Mutating a minibinder against an Enterococcus WxL domain-containing protein

The target is a WxL domain-containing protein from an unclassified Enterococcus, possibly a single domain of it.

Target sequence: MNFGRHAIQTKKSETWRATANGDQSAAATTGILRINDTRNRQKKWQVKVRQSTNWVNGTRTLPAAELRVQLGTVNSTFTDGRVVLPDNATIALQQNVEKNVVTLENAASTGGLTVNFSQFNLFVPEKTPKFQGQYRATVVWTVSDTP

Starting binder: GDDSLQFYLLLKDKDGNVYALSAIFDEDKGKYYYKVKKYNKDDDDLTEEELEEADEEDEEEIEEEDIAEAKKKKKNGKTLFTLKIFAFIKFYNN

Predicted starting complex, target first:
């Protein structure tokens, strides 16, 4: 996910979206999560997302910056069970806090699930110190068979 | 045949570049098969044939910094696999 290259300022908050090369005039990077489950059993699994690191540039960090995952459409071909989505379609990440993306509960049918992500945004509050160079954060997606 | 759980995470940009990471858990073998592919096609149209052509190794590491890093997981009951994706921003002085 590339949020681009920006001039340092601290007077106002800023929000940038991920694009192919970070260009804010370009179309947003989108995402698709697909899960197919053909196992002949009762199914219960969960996909979670977390930001596992701070934003880091050498010894510098980007405090209070908030990475936001925008949930789009969700489609399921399971004929039974329950698909559980977050209460808010904007998933705001905090360092090492796991957030639910999707949970499948009590499905006995075979099927598939598709989750679309329409954009990924980075919010940086006003008065956030910024230093020249590249900041990197790590986003971890986890699939588990027990919520 | 096929008692499998298949997971795909695709990131797409406007230029048609697609980065696909897939993992297939084979319950009978207790192994994960990983594929990372950059597509220059027009969308997210990942077929079963493309997945079957993927070669996977247990210790494969991906050196490109803007490509997702996948880790092999053993079947321990709770976590099936974990995918790491990097996010970047740069700042410059005026």
């Amino acid at each position: 996910m590339n949020f681009g290259r920006h001039a340092i300022q601290t007077k106002k908050s800023e929000t940038w979206r991920a694009t192919a090369n970070g260009d804010q005039s370009a179309a947003a990077t989108t995402g698709i999560l697909r899960i197919n489950d053909t196992r002949n059993r009762q199914k219960k699994w969960q996909v979670k997302v977390r930001q596992s690191t701070n934003w880091v540039n050498g010894t510098r960090t980007l405090p209070a910056a908030e990475l936001r995952v925008q949930l789009g459409t969700v489609n399921s071909t399971f004929t039974d069970g329950r698909v559980v989505l977050p209460d808010n379609a904007t998933i705001a990440l905090q360092q090492n806090v796991e957030k639910n993306v999707v949970t499948l509960e009590n499905a006995a049918s075979t099927g598939g699930l598709t989750v679309n992500f329409s954009q990924f945004n980075l919010f940086v509050p006003e008065k956030t110190p910024k230093f020249q160079g590249q900041y990197r954060a790590t986003v971890v997606w986890t699939v588990s068979d027990t919520p | 045949g096929d008692d499998s759980l298949q997971f795909y995470l695709l990131l797409k940009d406007k230029d048609g570049n697609v980065y696909a990471l897939s993992a297939i858990f084979d319950e009978d073998k207790g192994k994960y098969y990983y594929k990372v592919k950059k597509y220059n096609k027009d969308d997210d149209d990942l077929t079963e044939e493309e997945l079957e052509e993927a070669d996977e190794e247990d210790e494969e590491e991906i050196e490109e910094e803007d490509i997702a890093e996948a880790k092999k997981k053993k079947k321990n009951g709770k976590t099936l696999f974990t995918l790491k994706i990097f996010a970047f921003i740069k700042f410059y002085n005026n």

All structures and mutation effects here are inferred from computational predictions, and none is measured.

Design 1 makes A87F in the starting binder, and predicted affinity is about the same. The binder's A87 lies against target M1 and W55. Phenylalanine also reaches target F3, L67, F120 and V139, so this hydrophobic pocket seems to have room to spare, though filling it brings no gain. The starting binder remains the working design.

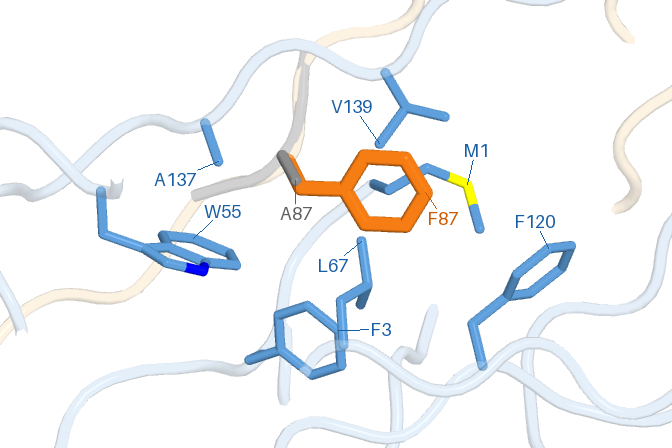
A87F, with the old side chain in gray, the new one in orange and target residues including M1, F3, W55 and V139 in blue. In every panel, a dashed line is a polar contact in that particular model; the discussion ignores those that don't recur across predictions.

Design 2, L83W/I89S, is a poorer predicted binder and is dropped. The model cannot place it reliably, so its contacts are unknown. In the working design, L83 makes a backbone hydrogen bond to target W141, and I89 nestles among target F3, H6, W16, W55 and L122. Serine would probably leave that largely hydrophobic pocket underfilled, but the bulky tryptophan could also be responsible.

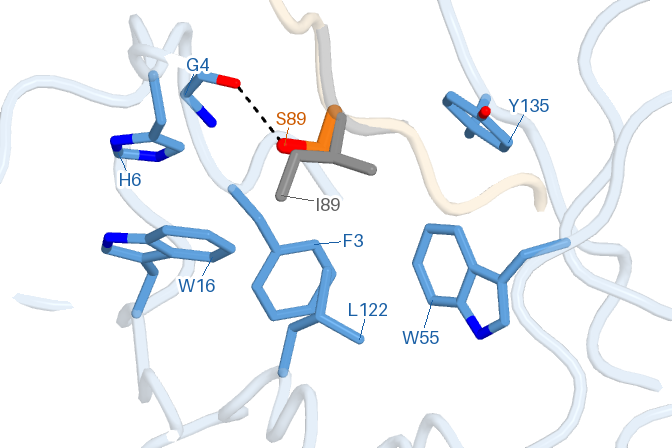
I89S with target F3, H6, W16, W55 and L122.

Design 3 combines L10I/K12Q/A87V/I89L and ranks level with the working design. The binder's V87 adds contacts with target F3 and V139, while L89 occupies the same pocket as isoleucine, apart from H6. Meanwhile binder position 10 loses its packing against target I32, and position 12 its backbone bond to target T30. Gains and losses may cancel, and nothing is kept.

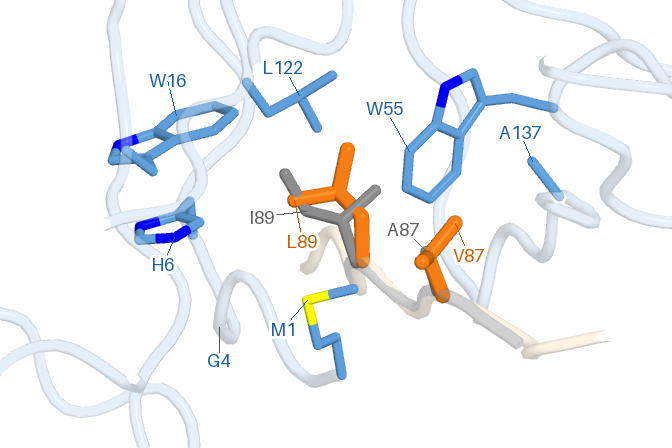
I89L and A87V with target M1, W16, W55, L122 and A137.

Design 4, Y8F/L46S, leaves predicted binding essentially unchanged. The binder's F8 keeps the backbone bond to target R34 but no longer lies against that residue, apparently at little cost. Binder position 46 is in a loop with no lasting target contact either way. The working design stands.

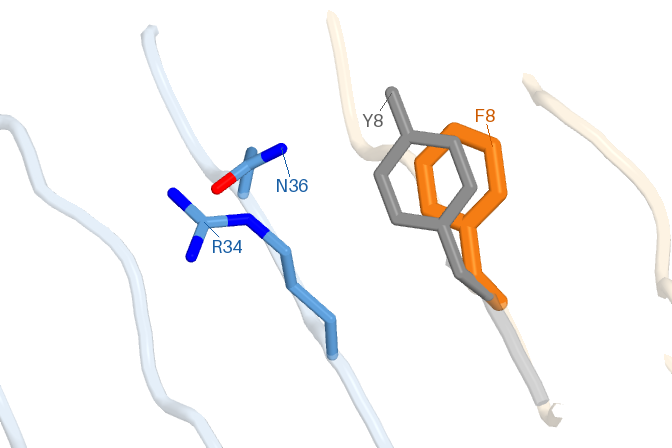
Y8F beside target R34 and N36.

In design 5, D3N/A87V is predicted to strengthen binding. The binder's D3 rests against target R39, whereas N3 hydrogen-bonds to target T38 and the backbone of N40. Valine, a good strand former, extends binder position 87 to target F3 and V139. Either could help, although A87V also appears in design 3 without a net gain. This becomes the working design.

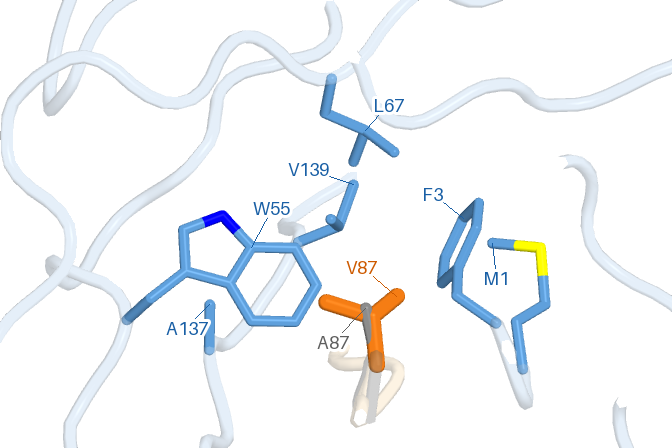
A87V with target M1, F3, W55, A137 and V139.

Design 6 carries T79I/L80I/L83I/F88Y, with no appreciable change in predicted affinity. The binder's I79 loses a backbone bond to target D145, while I80 gains one to target V143, possibly an even trade. Binder I83 keeps its backbone bond to target W141, and Y88 lies along target Q134 and R136 just as phenylalanine does. None is carried forward.

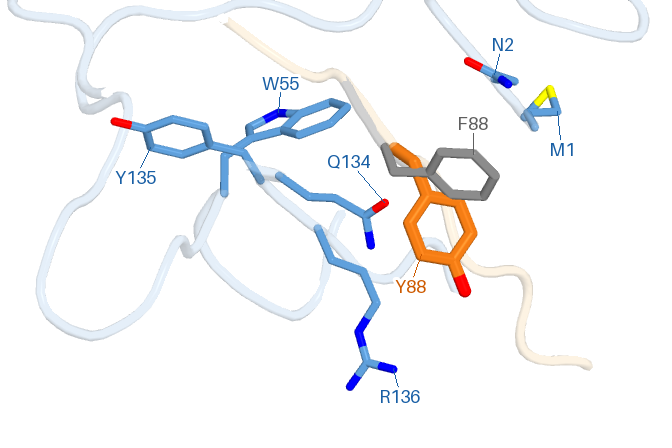
F88Y near target M1, N2, Q134 and R136.

Design 7, S4T/L10I/L11Y/I89L, is a better predicted binder. The binder's T4 keeps serine's bonds to target T38 and adds another. Binder I10 stays against target I32, and L89 still fills the pocket lined by target F3, W16, W55 and L122. Binder Y11 gives up leucine's contact with target F120 and only grazes M1 and T30. Elsewhere, binder F7 gains contact with target I35 and W141. The credit cannot be divided, and all four mutations enter the working design.

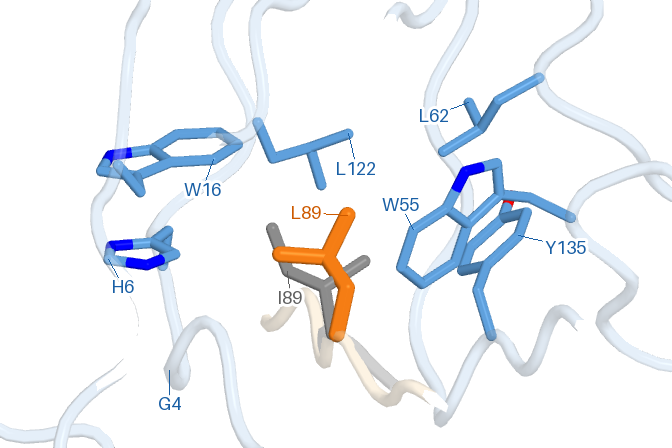
I89L among target H6, W16, W55, L122 and Y135.

Design 8 makes K12Q alone, and predicted affinity is higher. In the working design, K12 now has a backbone bond to target M1 and lies against A20. Glutamine keeps both, and also touches and hydrogen-bonds to target T29. A neutral amide suits a threonine hydroxyl, which plausibly explains the gain. Design 3 shows no net benefit from a set including this mutation, but there Q12 only brushes T29. The mutation is kept.

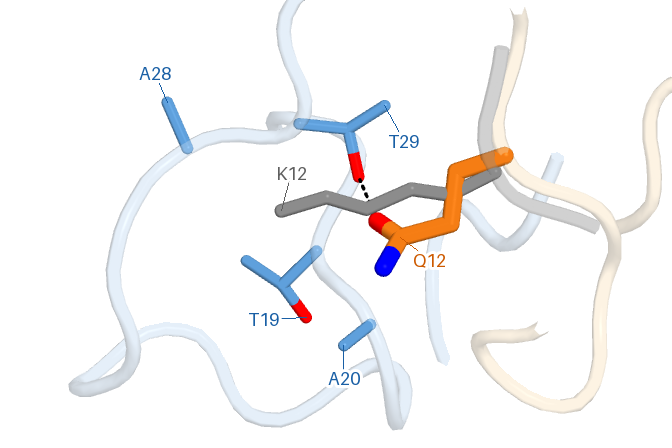
K12Q with target T19, A20, A28 and T29.

With L80I/F81L, design 9 ranks better. The binder's L81 holds target V143 through both backbone and side chain, as phenylalanine does. Binder position 80 trades its contacts with target V143 and D145 for one with S144, and the backbone bond to D145 passes from binder K78 to T79. The strand end may sit more comfortably, but the contacts offer no clear explanation. The pair joins the working design.

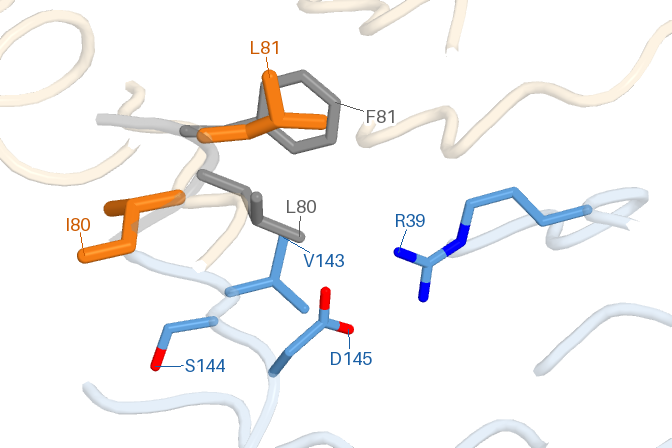
F81L and L80I with target V143, S144 and D145.

Design 10, D45N/L83I, is expected to neither help nor hurt. Binder position 45 has no persistent contact with the target. Position 83 pairs with target W141 through its backbone, which either side chain allows, as in design 6. The working design is unchanged.

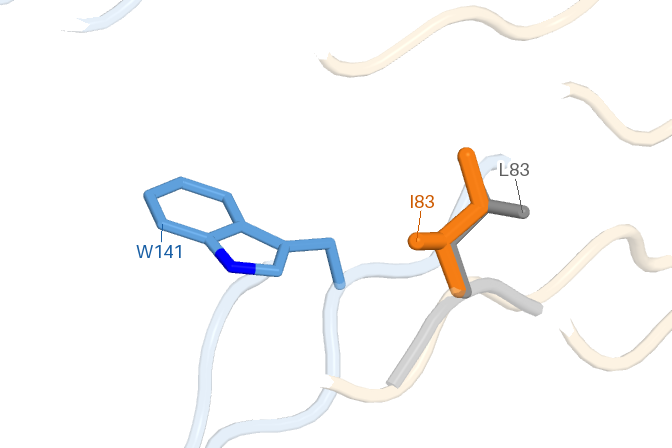
L83I next to target W141.

Design 11 introduces F7M/L81W/K84Y/N94M and is predicted to weaken binding. The binder's F7 spans target L33, I35, V47, W141, T142 and V143, but methionine reaches only L33, I35 and V143. Binder W81 and Y84 keep their predecessors' contacts, and M94 loses only a faint touch on target A7. Losing the ring at position 7 is a likely cause, though it is not isolated. The set is discarded.

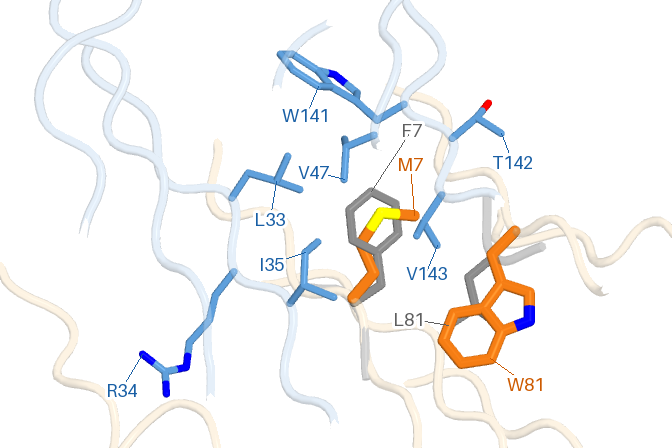
F7M and L81W with target L33, I35, V47, W141 and V143.

For design 12, Q6D/I10L/Y92F/N94H, predicted affinity holds steady. The binder's D6 loses a hydrogen bond to target N36 but keeps the backbone pairing, and L10 sits against target I32 as isoleucine does. Binder F92 preserves the contacts with target R5, H6 and A7, suggesting that the tyrosine hydroxyl is dispensable. Binder H94 makes no stable contact. These mutations are not retained.

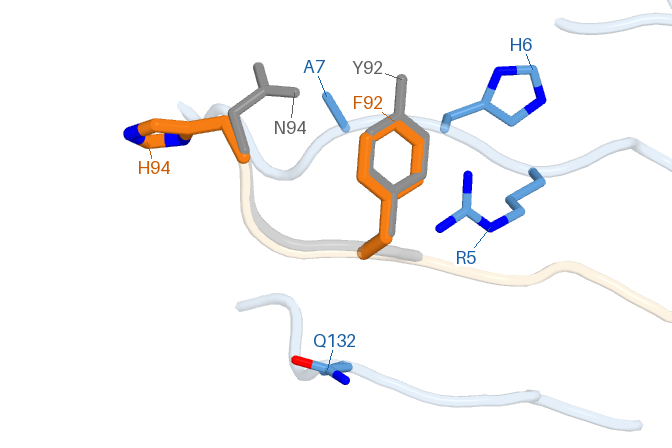
Y92F and N94H near target R5, H6, A7 and Q132.

Design 13, D15E, ranks about the same as the working design. Either acid in this binder loop only skims target A20. A new hydrogen bond from binder K14 to target Q134 brings no evident benefit, and D15 stays.

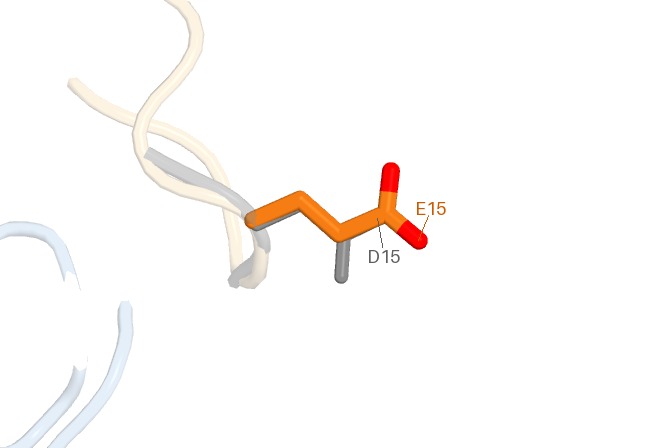
D15E, with no target residue close enough to be drawn.

Design 14, F7Y/F88K/L89D/K90R, is a much poorer predicted binder. The binder's D89 hydrogen-bonds to target H6, but loses W55 and puts a charge among F3, W16 and L122, where shedding water is probably costly. Binder Y7 retains only target I35 and V143, and K88 loses target R136. Binder R90 gains a bond to target Q134 but brings its positive charge close to target R5. Several of these may contribute, and none is kept.

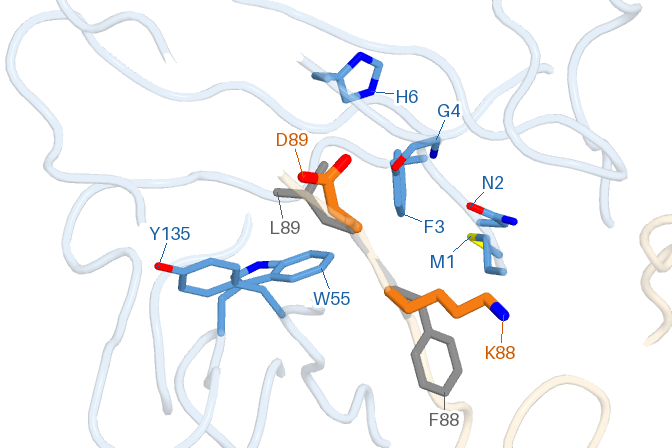
L89D and F88K with target M1, N2, F3, H6 and W55.

In design 15, F7Y/I80L/L81I/F91E is expected to hurt greatly. The binder's F91 is enclosed by target H6, I8, W16, L62, K130 and Y135. Glutamate loses all of these and the backbone bond to G133, leaving a bond to Q132. Binder Y7 bonds to the backbone of target W141 but loses I35 and V47. Binder I81 pairs with target W141 instead of V143, and L80 moves to V140 and T142, suggesting that the strand has slipped. The causes cannot be separated, and the working design stays.

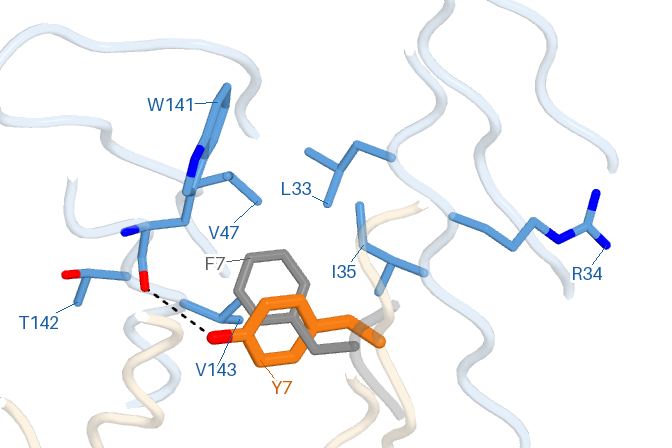
F7Y among target L33, I35, V47, W141 and V143.

Design 16 makes Y8K/Q12V/K84R/Y92L, and predicted affinity is lower. The binder's V12 loses the hydrogen bonds to target T29 and A20, consistent with an amide being useful here. Binder L92 keeps its packing against target R5 but loses that against H6 and A7, along with the backbone bond to I8. Binder K8 no longer lies against target R34, and R84 loses target T138. The losses may add up, and the set is dropped.

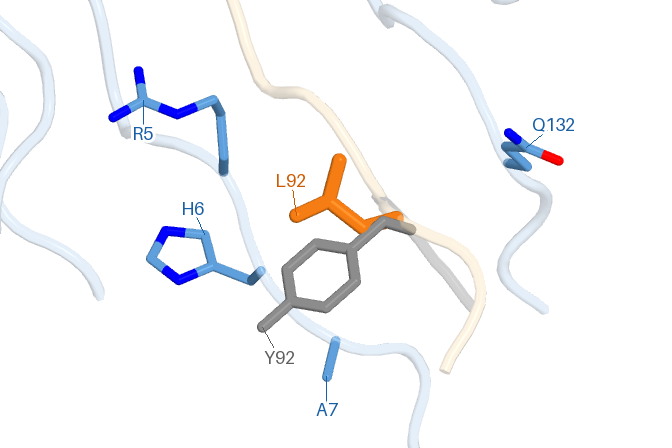
Y92L beside target R5, H6 and A7.

The best overall is design 9, which carries D3N/S4T/L10I/L11Y/K12Q/L80I/F81L/A87V/I89L. It is a far better predicted binder than the starting sequence, and its interface is modelled with confidence.

Final binder: GDNTLQFYLIYQDKDGNVYALSAIFDEDKGKYYYKVKKYNKDDDDLTEEELEEADEEDEEEIEEEDIAEAKKKKKNGKTILTLKIFVFLKFYNN

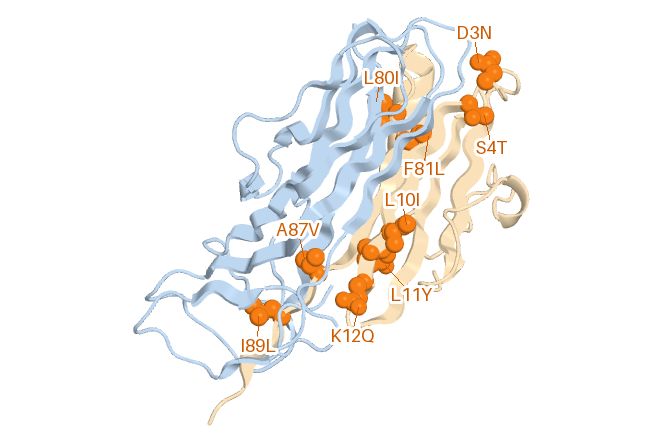
The whole final complex, with the target in pale blue, the binder in pale orange and side chains that differ from the start as orange spheres.

The predictions favor a binder that pairs two strands with the target's own. Binder residues 4 to 10 run along target T38 to I32. Residues 79 to 92 follow target D145 to G133, with the later ones also bonding to target M1 to I8.

Hydrophobic side chains appear to anchor this pairing. The favored binder has phenylalanine at 7 against target L33, I35, V47 and W141, and valine at 87 near target M1, F3 and W55, where alanine and phenylalanine also fit. It has leucine or isoleucine at 89 between target W16, W55 and L122, and phenylalanine at 91 against target I8, L62 and Y135. An aromatic ring at 92 covers target R5 to A7.

At the edges, the predictions favor neutral hydrogen-bonding groups. Binder Q12, facing target T29, is the only gain shown in isolation, while N3 and T4, near target T38, arrive with other mutations. Conservative swaps at binder positions 10, 15 and 83 seem to matter little. Although they appear only in combinations, the changes to avoid are polar or charged residues at 89 and 91, methionine or tyrosine at 7, and loss of the ring at 92.